User: How does this starting minibinder sit on its target, a DUF2726 domain-containing protein from Alphaproteobacteria?

Target: MAQPHGVPDAADQLRTVERVNYGKQRLLRHQESQVFAAVEAAVQEAGLPWRVFAQVSLGEVLTCPDREGFSAINAKRVDFLIADAGFAPVAAIEYQGSGHHLGKAAARDAVKKEALRKAGIGYIEITHHDGPQDVRRAISRLAFTRTLTETGTERRATGG

Starting design: MAEALIALFESAISEFTSLIDNSDPGITDEELLEQLEEPFESILERFDASIGRYSPEERRRIFAAMRRFFREVRRSYIRSRRRR

Predicted complex (target, then binder):
Amino acid sequence: MAQPHGVPDAADQLRTVERVNYGKQRLLRHQESQVFAAVEAAVQEAGLPWRVFAQVSLGEVLTCPDREGFSAINAKRVDFLIADAGFAPVAAIEYQGSGHHLGKAAARDAVKKEALRKAGIGYIEITHHDGPQDVRRAISRLAFTRTLTETGTERRATGG
Amino acid sequence: MAEALIALFESAISEFTSLIDNSDPGITDEELLEQLEEPFESILERFDASIGRYSPEERRRIFAAMRRFFREVRRSYIRSRRRR
Repeated sequence: MAQPHGVPDAADQLRTVERVNYGKQRLLRHQESQVFAAVEAAVQEAGLPWRVFAQVSLGEVLTCPDREGFSAINAKRVDFLIADAGFAPVAAIEYQGSGHHLGKAAARDAVKKEALRKAGIGYIEITHHDGPQDVRRAISRLAFTRTLTETGTERRATGG
Repeated sequence: MAEALIALFESAISEFTSLIDNSDPGITDEELLEQLEEPFESILERFDASIGRYSPEERRRIFAAMRRFFREVRRSYIRSRRRR
């Protein structure tokens, strides 16, 4: 009958869900969707075998044996994630839209940035001042760096 | 003309290979990548300034040249790492 300590009873959660209302929302706001499309286009133009994902939880792409370390990042998200053909993370991309930044927002961004850095995952910031060519430049730079340092599957030589 | 930008990438193969081959034997991967950043940024600036002028066909040829550049420089980089 009773659940273990600290674990919500699923029957209680169902009763709550039945009692309240839910609405749907867009996964990405308009400007974010434009950036997402630009990243996809840049990857495709460069012929890279990468995939782009939106709204990725860091708990899905980072591991940490220390409980406090994992708790620092497991509920945090990045706007976009680039993964290679094997679904290994290549880089995270954050869109920083037009508007205000509070100093506390900079501290929260630093946590994500440092965790990704330690894991060897790139970190790219795109702002509302950036256009498609800035995104293409960022992706080309990422590809250059990864091409030089990766020891993964080599591309087949083509006969021209 | 697309040929000029294609030639830029093709001539860059020799430039980057030389930079890698002539780097100090004790250089770390991070230090070498830092030395390659500026020359690569120069190529990207010229690419960005020009790419809007080209047709889809011309762009495909230019990107193919860029991918060939990545491949050849990677081969040189891997060879350099193995010797160190």

Expert: Every structure and outcome here is a computational prediction, with no assay behind it. The binder lies along a target helix, mainly using its second and third helices. Binder F16, L36, F40, F69 and F70 surround target F144, while binder L33 and Y77 meet target L148. Binder E41 and D48 form salt bridges with target arginines, and binder F63 reaches target E45 and A46.

User: What does M66→I do in the binder's third helix?

Expert: The model rates this variant less likely to bind, so the parent sequence stays. Methionine only grazes target A46 and S140, yet isoleucine leaves no reliable placement. Its stiffer, branched shape may fit poorly.

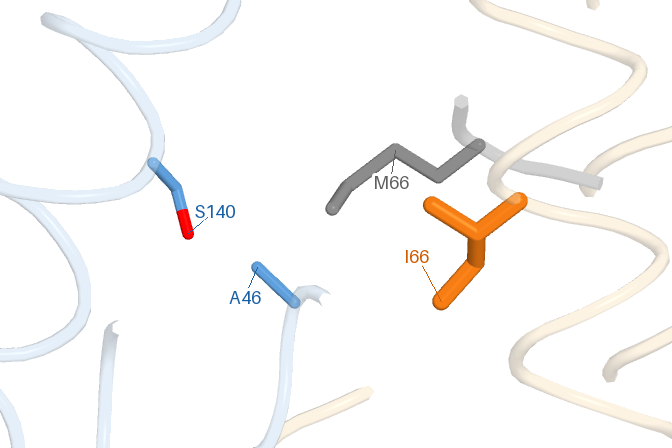
M66→I near target A46 and S140, with the old side chain gray, the new one orange and target residues blue. Dashes in these pictures mark polar contacts in a single prediction; a bond that most other predictions lack is treated as absent in the text.

User: And F40→L, in the second helix?

Expert: Binding becomes more likely, by the model, and this variant becomes the parent sequence. Leucine keeps phenylalanine's contact with target F144 and trades target S140 for R141. Binder V73 also reaches that ring, suggesting that a smaller side chain lets neighbors settle around it.

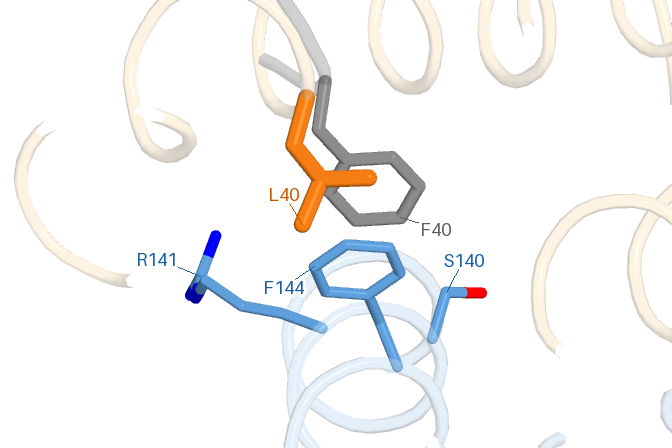
F40→L beside target S140, R141 and F144.

User: What about L36→I with I43→V?

Expert: The pair is less likely to bind in the model and is dropped. Binder position 36 still touches target F144, and 43 has no lasting target contact either way, so the contacts leave this unexplained.

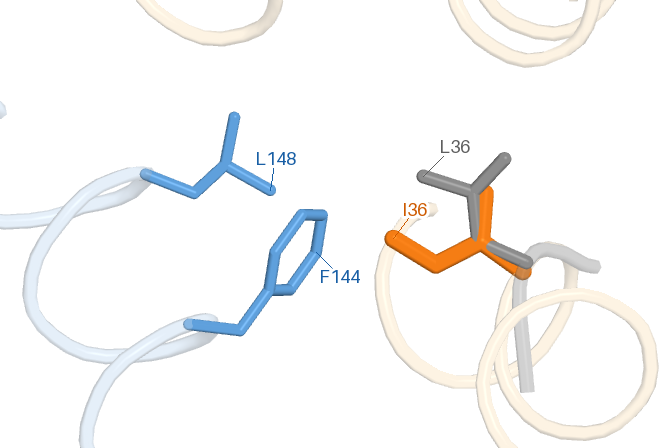
L36→I beside target F144 and L148.

User: F16→W, F63→Y and R74→N together?

Expert: Predicted binding is far less likely, and the parent sequence stands. No dependable pose emerges. Tryptophan may crowd target F144, and asparagine may be too short for arginine's hydrogen bonds to the backbone of target T147 and E150, but no change is isolated.

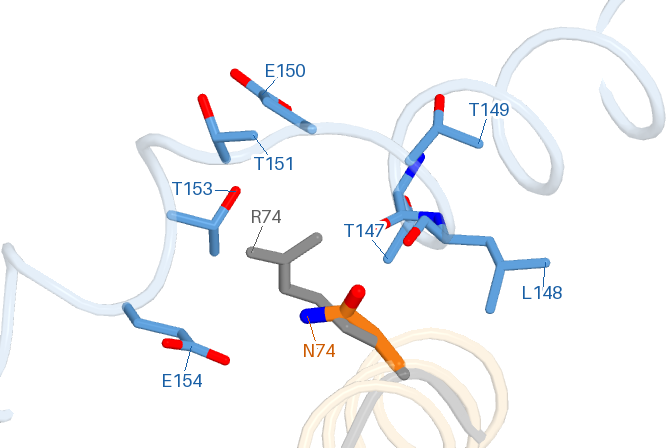
R74→N near target T147 and E150, with the variant overlaid on the earlier pose.

User: How about F47→L with R71→Y?

Expert: This variant is far more likely to bind, by the model, and both changes carry forward. Leucine gives up phenylalanine's contact with target R136. Tyrosine rests against target R156, where arginine only brushed target T147. Replacing a positive charge with a ring may suit that arginine neighbor, though either change could be responsible.

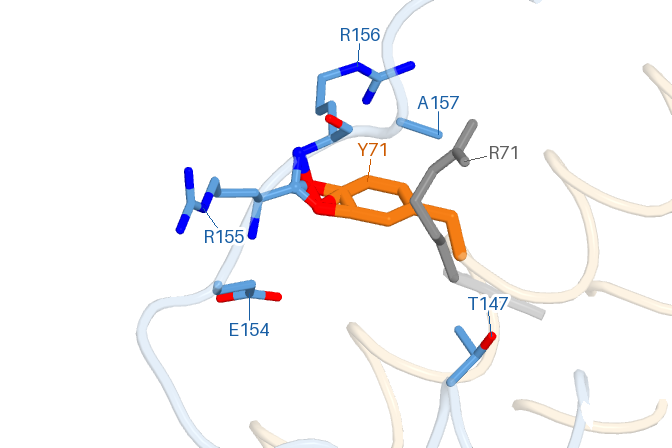
R71→Y near target T147 and R156.

User: F69→D with V73→I?

Expert: The model finds binding far less likely, so neither is kept. In the parent sequence both residues touch target F144, but the variant has no trustworthy pose. Aspartate's charge in this nonpolar cluster is a plausible cause.

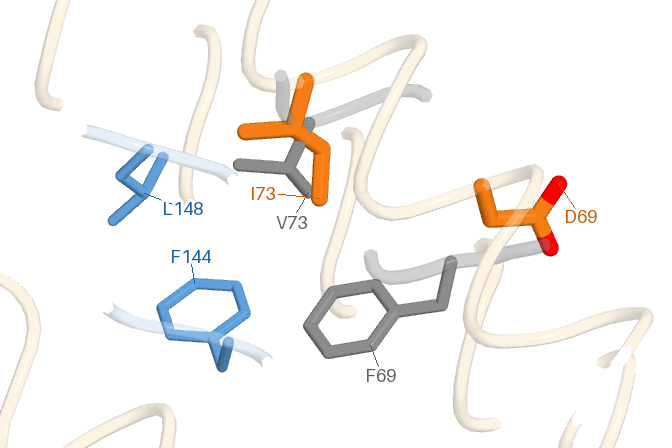
V73→I and F69→D near target F144 and L148.

User: F63→T with F70→I?

Expert: These are far less likely to bind, by the model, and are discarded. Threonine loses target E45 and A46, while isoleucine keeps target T147 but loses A143 and F144. Both seem too short to replace the rings.

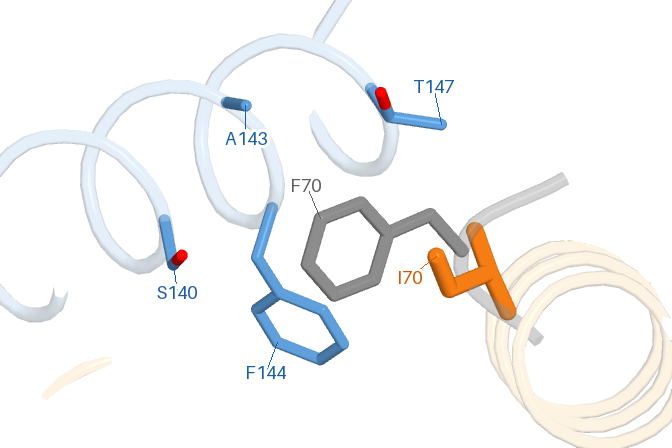
F70→I near target A143, F144 and T147.

User: What does F63→Y do alone?

Expert: It is about as likely to bind, by the model, and the parent sequence is retained. Either ring lies against target E45 and A46, so the hydroxyl appears to add little.

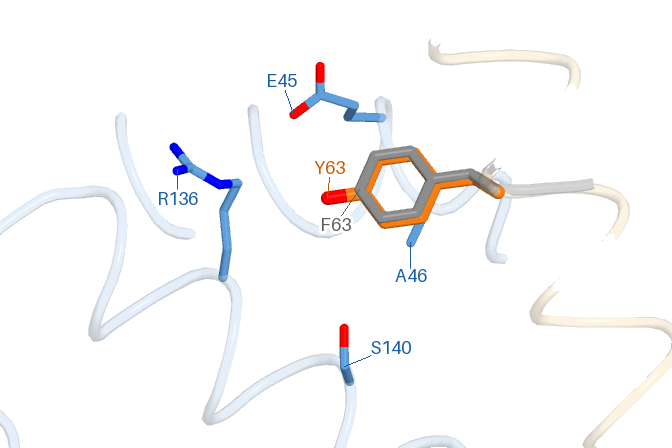
F63→Y beside target E45 and A46.

User: And F63→Y combined with E41→D and I78→V?

Expert: The model makes this variant more likely to bind, and it becomes the parent sequence. Aspartate keeps the salt bridge to target R141 but loses R137, valine gives up a contact with target E154, and tyrosine sits as before. Since F63→Y alone is neutral, the gain probably involves the other changes, though the contacts don't show how.

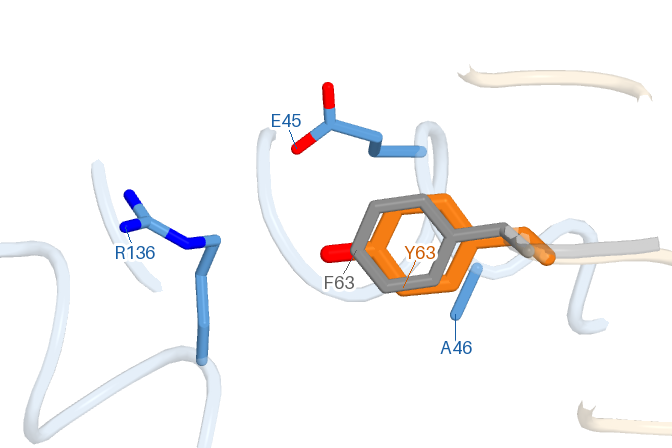
F63→Y near target E45, A46 and R136.

User: L36→I, V73→A and R74→Q?

Expert: Binding is far less likely in the model, and all are set aside. Isoleucine still meets target F144, but alanine loses valine's contact with target L148. Glutamine hydrogen-bonds to the backbone of target E150 without arginine's bonds to T147 and G152. Lost reach at both positions may contribute.

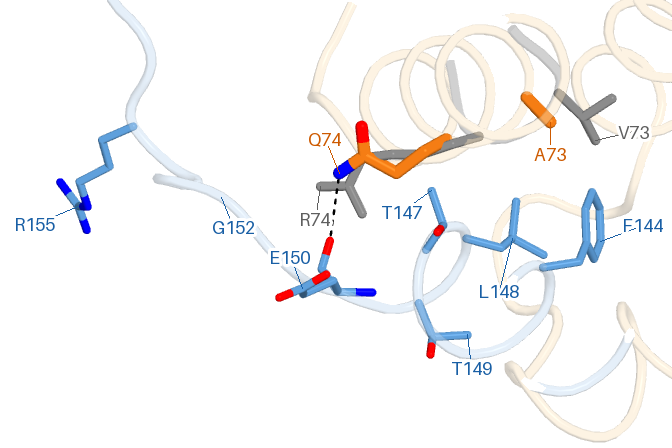
R74→Q and V73→A near target F144, T147, L148, E150 and G152.

User: What happens with F70→Y?

Expert: By the model it is less likely to bind, so phenylalanine stays. Tyrosine keeps target A143, F144 and T147 and adds a hydrogen bond to the backbone of target S140, but binder M66 loses that serine. The bond may not repay burying a polar group.

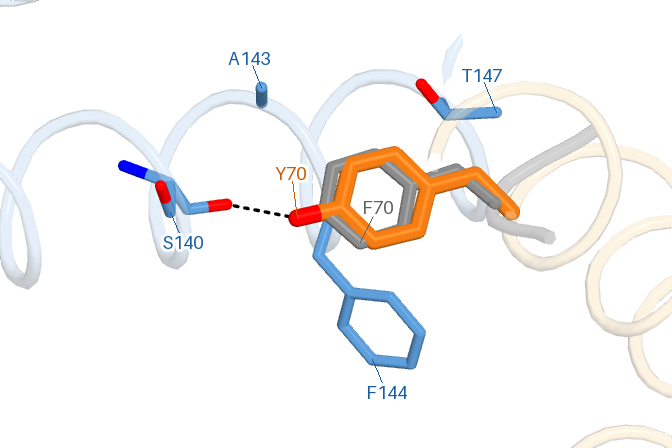
F70→Y beside target S140, A143, F144 and T147.

User: And Y77→F?

Expert: The predicted likelihood of binding is essentially unchanged, and tyrosine remains. Both rings touch target L148, so the hydroxyl seems dispensable.

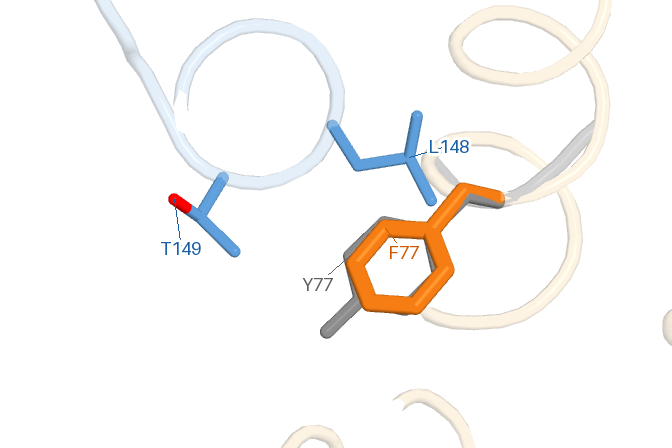
Y77→F near target L148 and T149.

User: L33→H, Y63→T and R67→L?

Expert: The model judges this variant far less likely to bind, and it is not adopted. Histidine loses target T149, threonine loses target E45, and leucine cannot make arginine's hydrogen bond to the backbone of target A46. Binder R59's salt bridge to target E45 also disappears. The losses may add up.

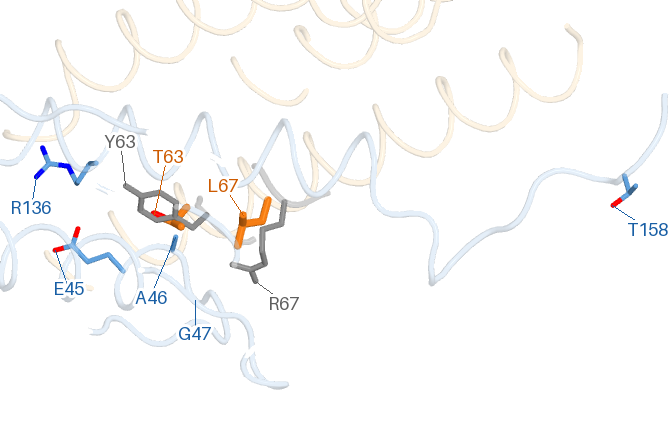
Y63→T and R67→L near target E45, A46 and G47.

User: What about F70→R?

Expert: Arginine makes binding less likely, by the model, leaving the parent sequence in place. It touches the same target residues, A143, F144 and T147, but binder V73 and R74 lose contact with target L148. As with tyrosine, polarity seems unwelcome here.

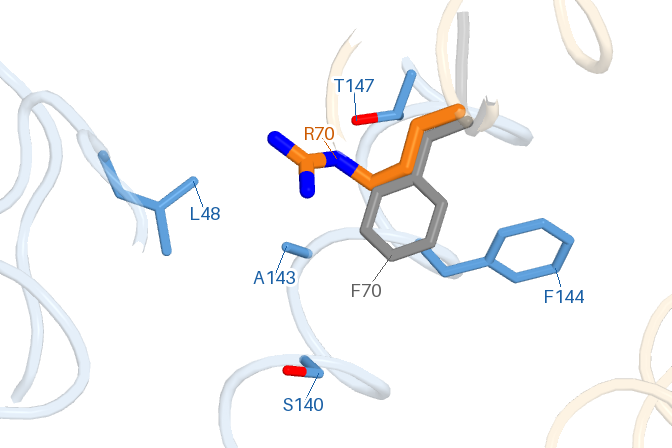
F70→R beside target A143, F144 and T147.

User: I51→Y, M66→T and R67→N?

Expert: Together they are far less likely to bind in the model, and none is retained. No credible pose forms. Isoleucine only skims target R136, whereas methionine touches target S140 and arginine bonds to target A46's backbone, so shortening those two may matter.

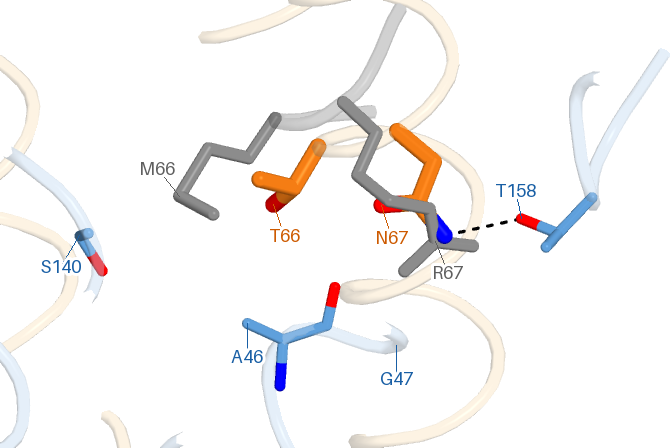
R67→N and M66→T near target A46, G47 and S140.

User: L36→I, I51→V and Y63→G?

Expert: Predicted binding is far less likely, so the parent sequence holds. The binder's placement becomes uncertain. Glycine removes the ring against target E45 and A46 and tends to destabilize helices, though the other changes, near target F144 and R136, may share the blame.

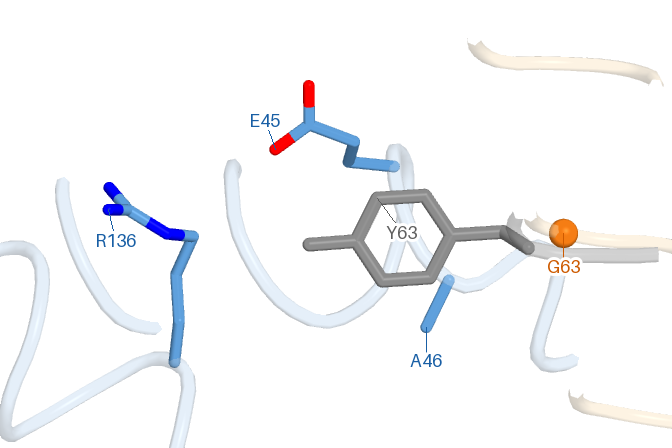
Y63→G near target E45 and A46, with the variant overlaid on the earlier pose.

User: Y63→F with M66→Y?

Expert: By the model, this variant is far less likely to bind, and it is dropped. The pose shifts: phenylalanine keeps only target E45, while the new tyrosine touches target A46 and hydrogen-bonds to target S140. Binder R59 loses its salt bridge. Since the two rings at 63 perform alike in an earlier parent sequence, bulk at 66 is the likelier cause.

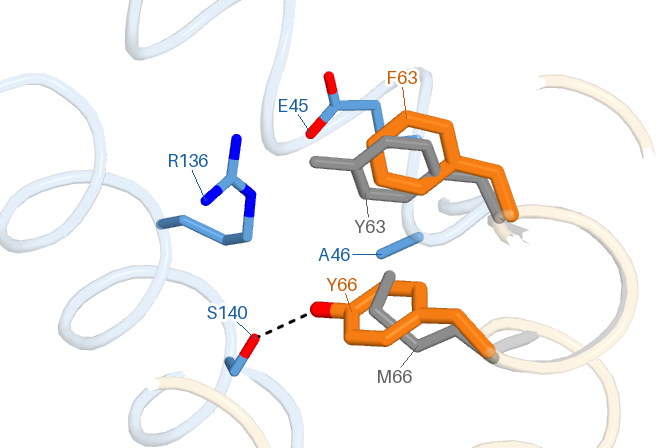
M66→Y and Y63→F near target E45, A46 and S140, with the old binder overlaid on the new pose.

User: Which design is best overall?

Expert: The one carrying F40→L, E41→D, F47→L, F63→Y, R71→Y and I78→V. By the model it is far more likely to bind than the start, and its interface is predicted with confidence.

Final design: MAEALIALFESAISEFTSLIDNSDPGITDEELLEQLEEPLDSILERLDASIGRYSPEERRRIYAAMRRFFYEVRRSYVRSRRRR

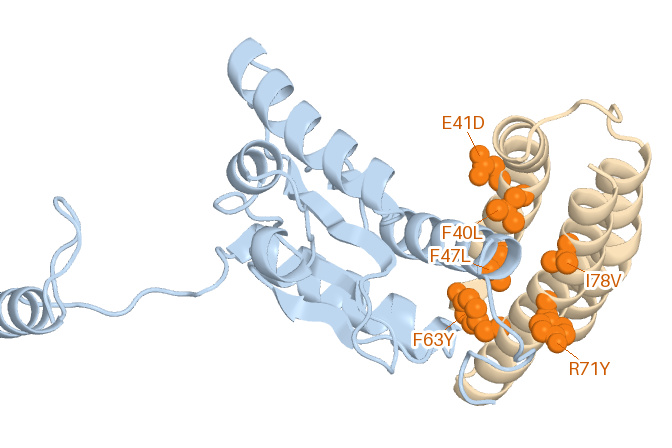
The final complex, with the target pale blue, the binder pale orange and side chains that differ from the start as orange spheres.

User: What does this target want from a binder?

Expert: The predictions favor nonpolar cover for target F144 and L148, from binder F16, L33, L36, L40, F70, V73 and a ring at 77. Leucine does better than phenylalanine at 40, and phenylalanine better than tyrosine or arginine at 70.

Around that core, they favor acidic binder residues at 41 and 48 facing target arginines, phenylalanine or tyrosine at 63, and flexible methionine at 66. Binder R59 pairs with target E45, while R67 and R74 reach the target's backbone. Binder L47 and Y71 help as a pair, though neither is a steady contact in the final interface.

Avoid polar groups at 70 and branched or bulky replacements at 66. Shortening 63, 67 or 74, placing a charge at 69, or using isoleucine at 36 also looks unfavorable, though that evidence comes only from combined changes.